The target is a DUF4411 family protein from Betaproteobacteria.

Target sequence: MPKPQDKYLFDSSVFIQAKNIHYRFGFCGGFWDWVKAGHGAGLFFSCKKVQAELNKGEDKDECKAWAKGLPTGFFVPDMADARVMQAYKDVIKWAEGSKHYLPAAKKEFAGADEADAFLVAVAKAHSYTIVSQELPNPEKKNRIPLPNAADEFKVKTIYVYDLLSKHAASTFQLKP

Starting binder: VAYLAPFIEFIRENKDWAEVFVDILSQLFKDNPEFRDDPEVRKAYEEAKEARREYLEKLRREQ

Here is the predicted structure of the unmutated complex.
């Protein structure tokens, strides 16, 4: 039997860090084209909550402008999807019941403006792998790390550089 | 609106989280106005708001 192809769910911090630090539009337009091409190949997605966060930027913001050019299906529903909301309830119930994390960390994780709990829920409902720059940290109590929360729900995460190593090919050229 | 029943039950069991659920249900109503007329969703929203008020009163009395 053919193996299922992994599909990936991008969180907003990957795009924001790419714009500001790692893959700026001025020297690395290929990253942004690569994300769009990955969606066209059925591999790369994000969700409505991430779309809303990227839309908070000014109209001249390059990441906001880039996100507006994406196909409609790149940002999948979250709060309007019954399976996602069922998974989201389970995620916040797990966080509330934790004896490891501090009360403030649990409530911040579950906050309506925080995408992490919704990312776990969307990924669970669709069997996506979450793309994140955050590493697991089992000692942390004052914040719930996204990879640690995802692991509780058997949701895989991948570091952005490992995803690039797997699905990207590019070279740099010297600009004199 | 049956997919919200477990969520409504969670709200009733976790009143110290009431502010979180008020915000979540407010966002749901903004994006899905038809839920404003569902009696169970409205009841959960009013219960979450009452729980928020009770929790804040408890914190005030304990100081």

All structures are computed, and each effect comes from comparing predicted interfaces rather than from measurement.

## Mutant 1: positions 10, 16, 17 and 24

The Phe10→Glu + Asp16→Trp + Trp17→Glu + Ile24→Leu change in the binder is predicted to hurt binding severely. In the starting design, our first baseline, Phe10 on helix 1 lies against target Ile92, Lys93 and Glu96. From helix 2, Trp17 covers target Glu96, Lys106, Lys107 and Ala110, Asp16 makes a backbone hydrogen bond to target Lys107, and Ile24 meets target Ala112. The mutant has no reliable docked position. Replacing aromatic rings with carboxylates beside target Glu96 is a plausible cause, though the mutations cannot be separated.

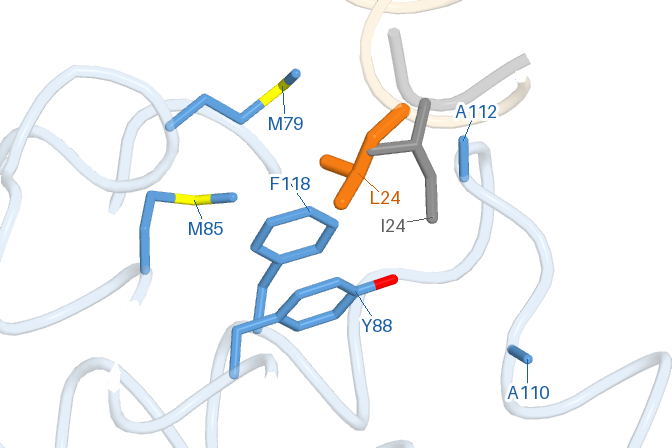
Ile24→Leu, with the old side chain in gray, the new in orange, and target residues including Tyr88, Ala112 and Phe118 in blue. In every panel, a dashed line is a polar contact in that particular model; the text goes by what most predictions agree on, which may be fewer bonds.

## Mutant 2: position 24

Ile24→Val in the binder is expected to give better binding than the baseline. Valine keeps the contact with target Ala112 and adds target Gly111 and Phe118. Still branched but one carbon smaller, it may let helix 2 settle more snugly against this target loop. Val24 is carried forward.

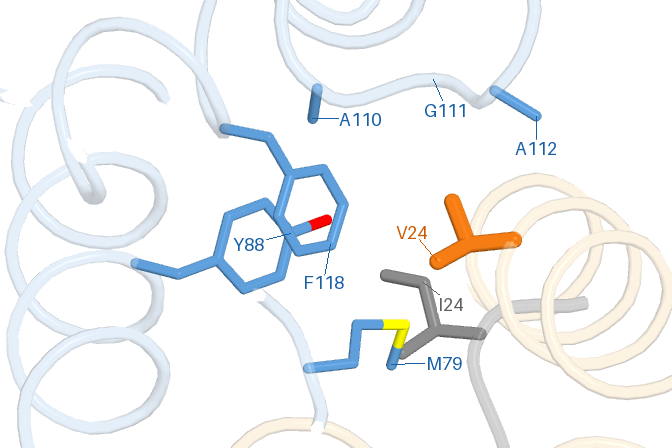
Ile24→Val beside target Gly111, Ala112 and Phe118.

## Mutant 3: positions 17 and 24

The Trp17→Gln + Val24→Pro variant shows far poorer predicted binding, and its placement on the target is uncertain. Glutamine lacks the broad ring that lay along target Lys106 and Lys107, while proline removes a backbone amide hydrogen within helix 2 and may bend it. Either could account for the loss, and the baseline stands.

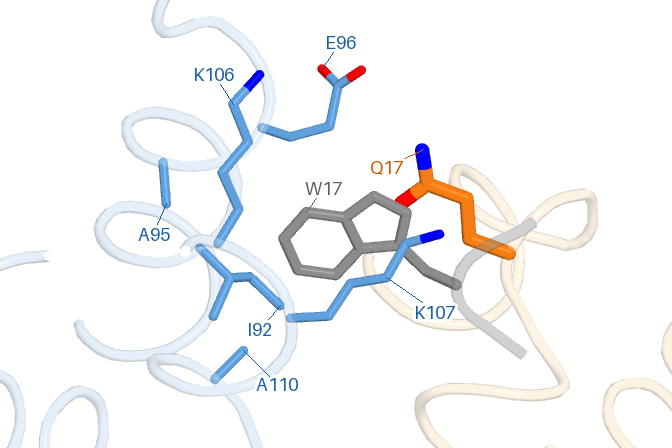
Trp17→Gln near target Glu96, Lys106, Lys107 and Ala110, with the mutant laid onto the earlier design's pose.

## Mutant 4: positions 3, 16, 23 and 31

The Tyr3→Leu + Asp16→Thr + Asp23→Arg + Asp31→Glu change greatly weakens modelled binding. In the baseline, Tyr3 rests on target Ala82 and Met85 and hydrogen-bonds to the backbone of target Met79, a bond that a leucine side chain cannot make. Binder Asp16 engages target Lys107, Asp23 grazes target Ala112, and Asp31 touches target Ala52. With no dependable complex for the mutant, the damage cannot be assigned, and none of the mutations is kept.

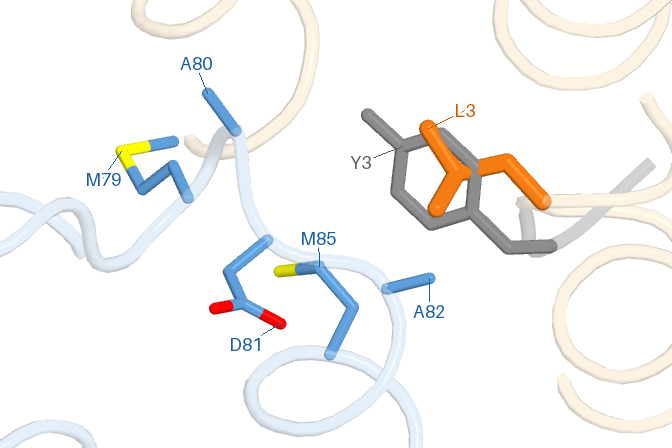
Tyr3→Leu beside target Met79, Ala82 and Met85.

## Mutant 5: position 3

Tyr3→Phe is predicted to make a poorer binder than the baseline. The ring still sits on target Ala82 and Met85, but the hydrogen bond to the backbone of target Met79 disappears. Since only a hydroxyl is removed, that polar contact appears useful in this baseline. Tyr3 stays.

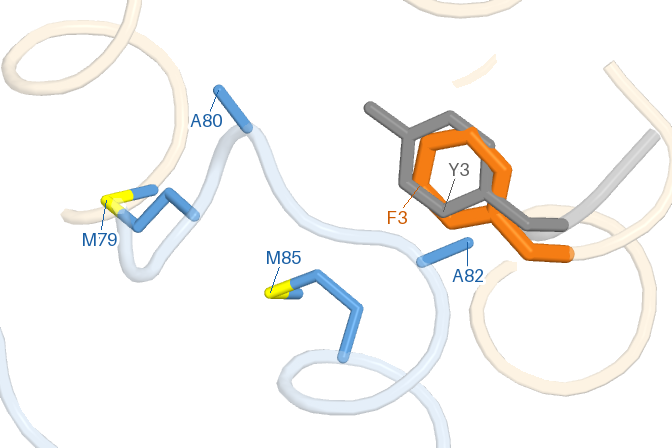
Tyr3→Phe with target Met79, Ala80, Ala82 and Met85.

## Mutant 6: positions 3, 6, 16 and 17

The Tyr3→Val + Pro6→Thr + Asp16→Gln + Trp17→Arg variant shows much poorer computed binding and finds no convincing orientation. It gives up the rings of Tyr3 and Trp17, and alters the residues that meet target Lys89 (Pro6) and Lys107 (Asp16). Arginine at position 17 would also bring positive charge toward target Lys106 and Lys107. Lost packing and repulsion may both contribute, and the baseline is unchanged.

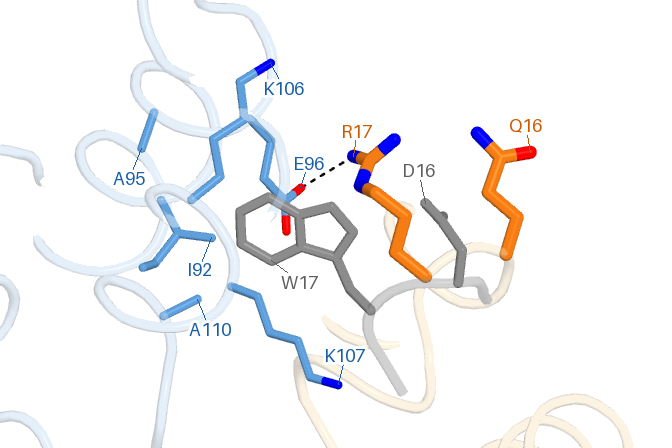
Trp17→Arg + Asp16→Gln near target Glu96, Lys106 and Lys107.

## Mutant 7: positions 10, 23, 25 and 31

The Phe10→Tyr + Asp23→Ala + Leu25→Phe + Asp31→Ser change is predicted to hurt binding badly. The ring at position 10 keeps target Lys93 but trades Ile92 for Lys89. Binder residue 25 leaves target Met79, residue 31 exchanges target Ala52 for a faint touch on Met79, and residue 23 stays marginal.

Unmutated binder residues shift too: Tyr3 loses its hydrogen bond, and Pro6 and Val20 part from target Lys89 and Lys107, respectively. New contacts by binder Phe7, Trp17 and Gln27 apparently do not compensate, and the mutant is set aside.

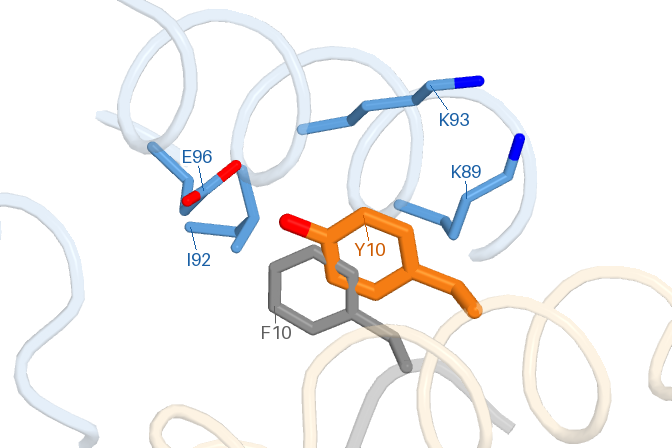
Phe10→Tyr among target Lys89, Ile92, Lys93 and Glu96.

## Mutant 8: positions 7, 21, 25 and 56

With Phe7→Leu + Phe21→Ile + Leu25→Phe + Leu56→Arg, the binder is expected to outperform the baseline. Leu7 remains on target Tyr88, and residue 21 moves from target Ile92 to join it. Phe25 holds target Met79, a contact it lacked in mutant 7, so its behavior depends on context. Arg56, on helix 4, makes no lasting target contact.

Smaller aliphatic side chains may fit better around target Tyr88, but no single mutation can be credited. All four enter the baseline, although binder Asp16 loses its backbone hydrogen bond to target Lys107.

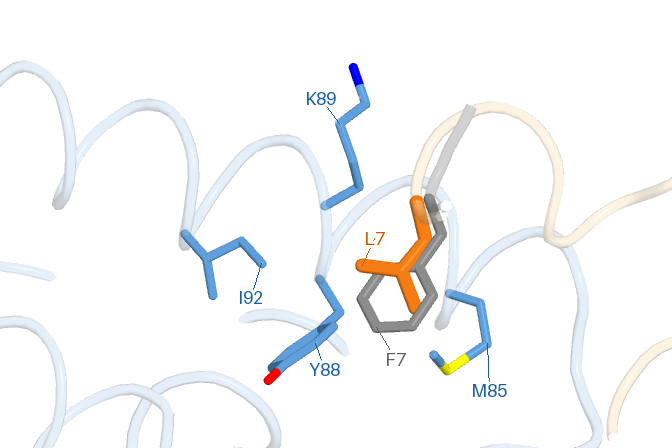
Phe7→Leu beside target Met85, Tyr88, Lys89 and Ile92.

## Mutant 9: positions 10 and 23

The Phe10→Met + Asp23→Gly variant shows far weaker predicted binding, with no well-defined complex. Flexible methionine may be a poor substitute for a flat ring across target Ile92, Lys93 and Glu96. Asp23 only brushes target Ala112, but glycine there could loosen helix 2. Neither mutation is retained.

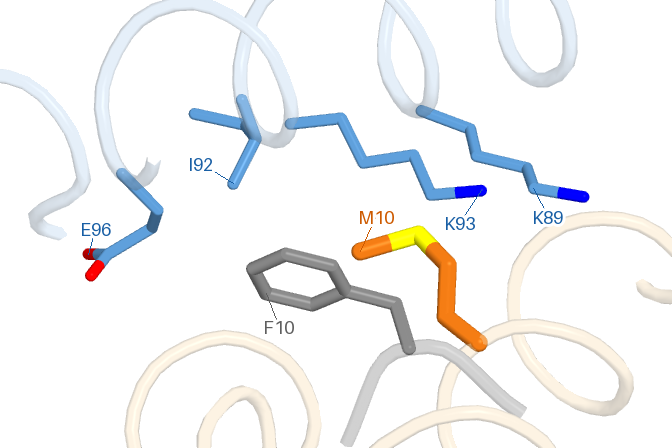
Phe10→Met facing target Ile92, Lys93 and Glu96.

## Mutant 10: positions 6 and 14

The Pro6→Asp + Asn14→Arg change helps modelled binding. Pro6 on helix 1 already touches target Lys89, and Asn14 in the following loop touches target Glu96. Each replacement preserves that contact and adds a salt bridge, which suggests that charge complementarity drives the gain, though their shares are unknown.

Elsewhere, binder Tyr3 gains target Gln86, Leu7 gains target Lys89, and Asp16 recovers its backbone hydrogen bond. Binder Leu4 releases target Met85, and Val24 releases target Gly111 and Phe118. The pair is carried forward.

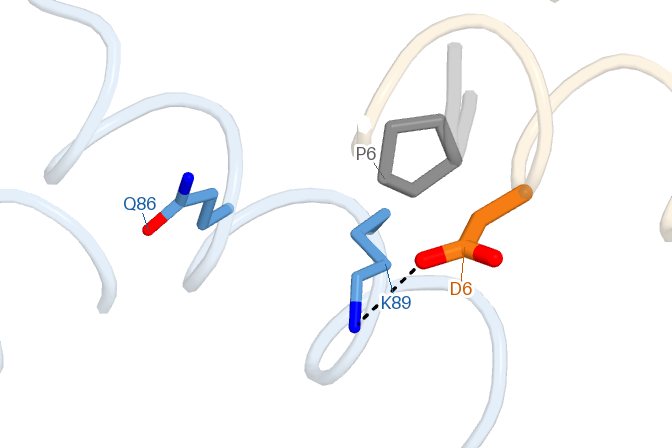
Pro6→Asp with target Gln86 and Lys89.

## Mutant 11: position 32

Asn32→Asp in the binder is predicted to leave it far poorer than the baseline. This loop asparagine hydrogen-bonds to the backbone of target Met79, whereas aspartate makes no stable contact. Binder Asp31 also withdraws from target Met79 and Asp78, and Leu28 from target Met85. A carboxylate cannot donate a hydrogen bond as the amide can, and extra negative charge is probably unwelcome near target Asp78. Asn32 stays.

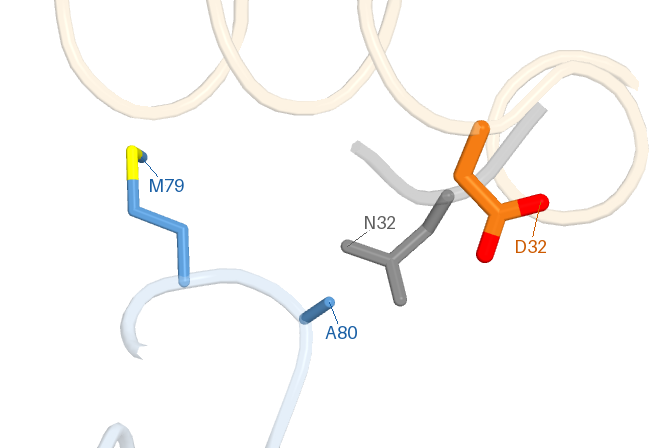
Asn32→Asp near target Met79 and Ala80.

## Mutant 12: position 35

The Phe35→Leu variant shows poorer computed binding. Neither side chain at this helix 3 position touches the target consistently, so the contacts do not explain the result. The ring may support the binder's own fold, and it remains in the baseline.

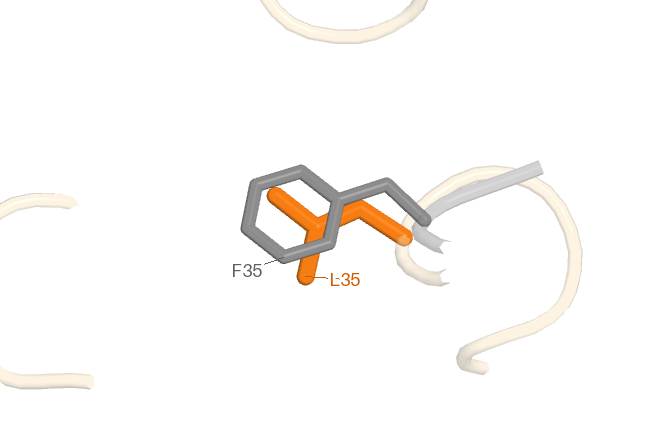
Phe35→Leu, with no target residue close enough to be drawn.

## Mutant 13: positions 17, 24, 27 and 31

The Trp17→Lys + Val24→Lys + Gln27→Tyr + Asp31→Tyr change sharply reduces predicted binding. In the baseline, Gln27 lies against target Met79 and Ala112 and hydrogen-bonds to target Lys49, Asp113 and the backbone of Ala112. Val24 now rests on target Tyr88, and Asp31 on target Met79 and Ala80.

The mutant cannot be placed reliably and is dropped. Tyrosine is unlikely to reproduce the glutamine's network, and the lysines put charge where nonpolar side chains had packed.

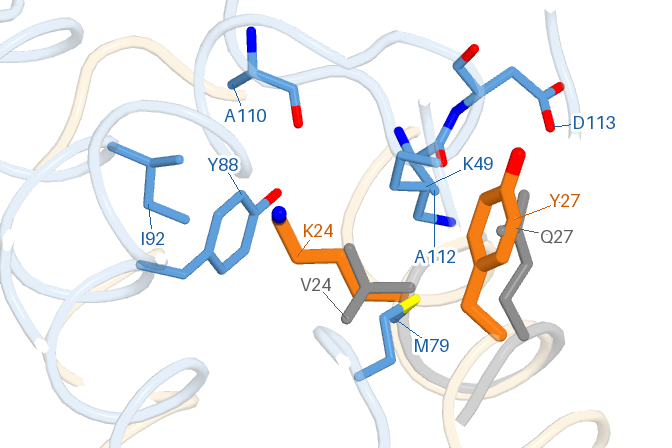
Gln27→Tyr + Val24→Lys near target Lys49, Tyr88, Ala112 and Asp113, with the mutant laid onto the earlier design's pose.

## Mutant 14: positions 3, 17, 21 and 31

Tyr3→His + Trp17→Gln + Ile21→Arg + Asp31→Val is expected to give a much poorer binder than the baseline. No trustworthy binding mode emerges. The tryptophan is again missing, the ring on target Ala82, Met85 and Gln86 shrinks, and arginine would add charge near the hydrophobic target Ile92. Any relief from removing the acid beside target Asp78 seems to be overwhelmed. The baseline holds.

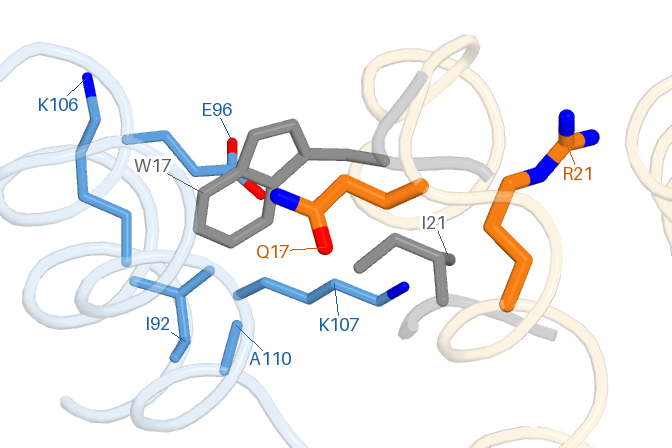
Trp17→Gln + Ile21→Arg near target Ile92, Glu96, Lys106 and Lys107.

## Mutant 15: position 28

The Leu28→Gly variant shows essentially unchanged predicted binding. Leucine on helix 2 contacts target Met79 and Met85, while glycine only skims Met79. Binder Gln27 also loses target Met79 and its hydrogen bond to target Asp113. Meanwhile, Leu4 regains target Met85, and Val24 moves from target Tyr88 back to Gly111 and Phe118. This repacking may offset the losses, but without a gain the baseline keeps Leu28.

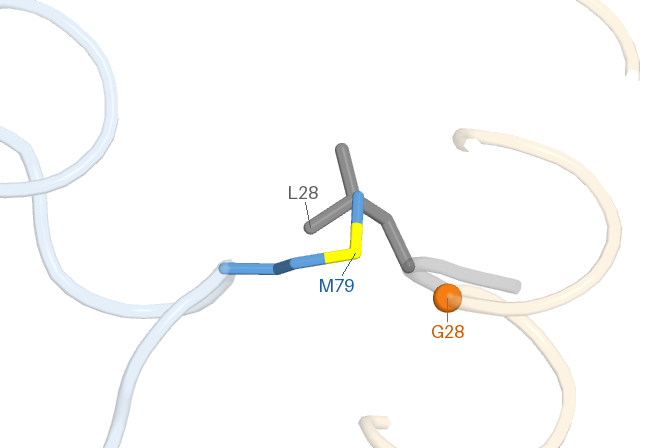
Leu28→Gly beside target Met79, with the old binder laid onto the new pose.

## Mutant 16: position 41

The Val41→Ser change is about neutral for modelled binding. Neither residue at this helix 4 position engages the target steadily, and the loss of contact between binder Leu7 and target Lys89 has little apparent cost. Val41 is retained.

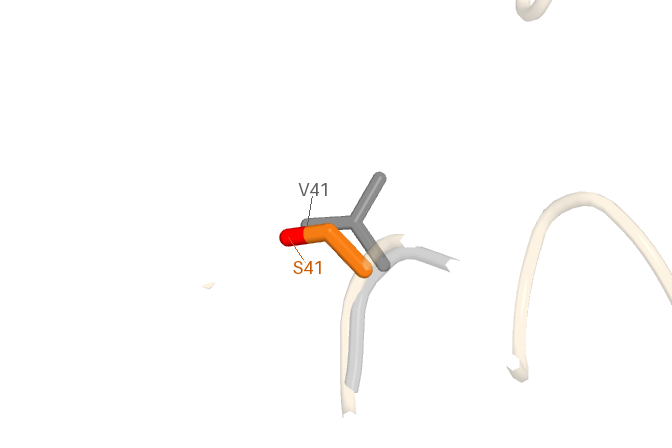
Val41→Ser, with no target residue near enough to be shown.

## The resulting design

The best design is mutant 10, which carries Pro6→Asp + Phe7→Leu + Asn14→Arg + Phe21→Ile + Ile24→Val + Leu25→Phe + Leu56→Arg. It is predicted to bind far better than the starting binder, and its interface is modelled with confidence.

Final binder: VAYLADLIEFIRERKDWAEVIVDVFSQLFKDNPEFRDDPEVRKAYEEAKEARREYREKLRREQ

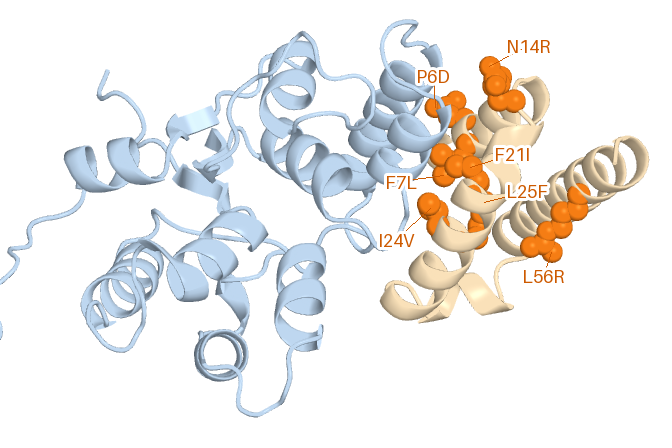
The whole final complex, with the target in pale blue, the binder in pale orange and the side chains that differ from the start as orange spheres.

## What this target wants

The predictions favor a largely nonpolar face on binder helices 1 and 2. Its aromatic anchors are Tyr3 on target Ala82, Met85 and Gln86, Phe10 on target Ile92 and Glu96, and Trp17 across target Glu96, Lys106, Lys107 and Ala110. Every mutant that replaces Phe10 or Trp17 fares far worse, although neither is changed alone. Tyrosine is preferred to phenylalanine at position 3, even though its hydrogen bond is not evident in the final model. Aliphatic side chains suit binder positions 7, 20, 21 and 24, with valine favored over isoleucine at 24.

Around this face, the predictions favor complementary charge: binder Asp6 against target Lys89, Arg14 against target Glu96, and Asp16 against target Lys107. Neutral amides serve the target's loops, with binder Gln27 bonding to target Ala112 and Asp113, as well as helical Lys49, and binder Asn32 to the backbone of target Met79.

The clearest changes to avoid are an acid at binder position 32 and leucine in place of Phe35, despite its lack of steady target contact. Charges at positions 10, 17, 21 and 24, and proline at 24, also look unfavorable, on the evidence of combined mutations. Glycine at 28 and serine at 41 are tolerated but bring no predicted benefit.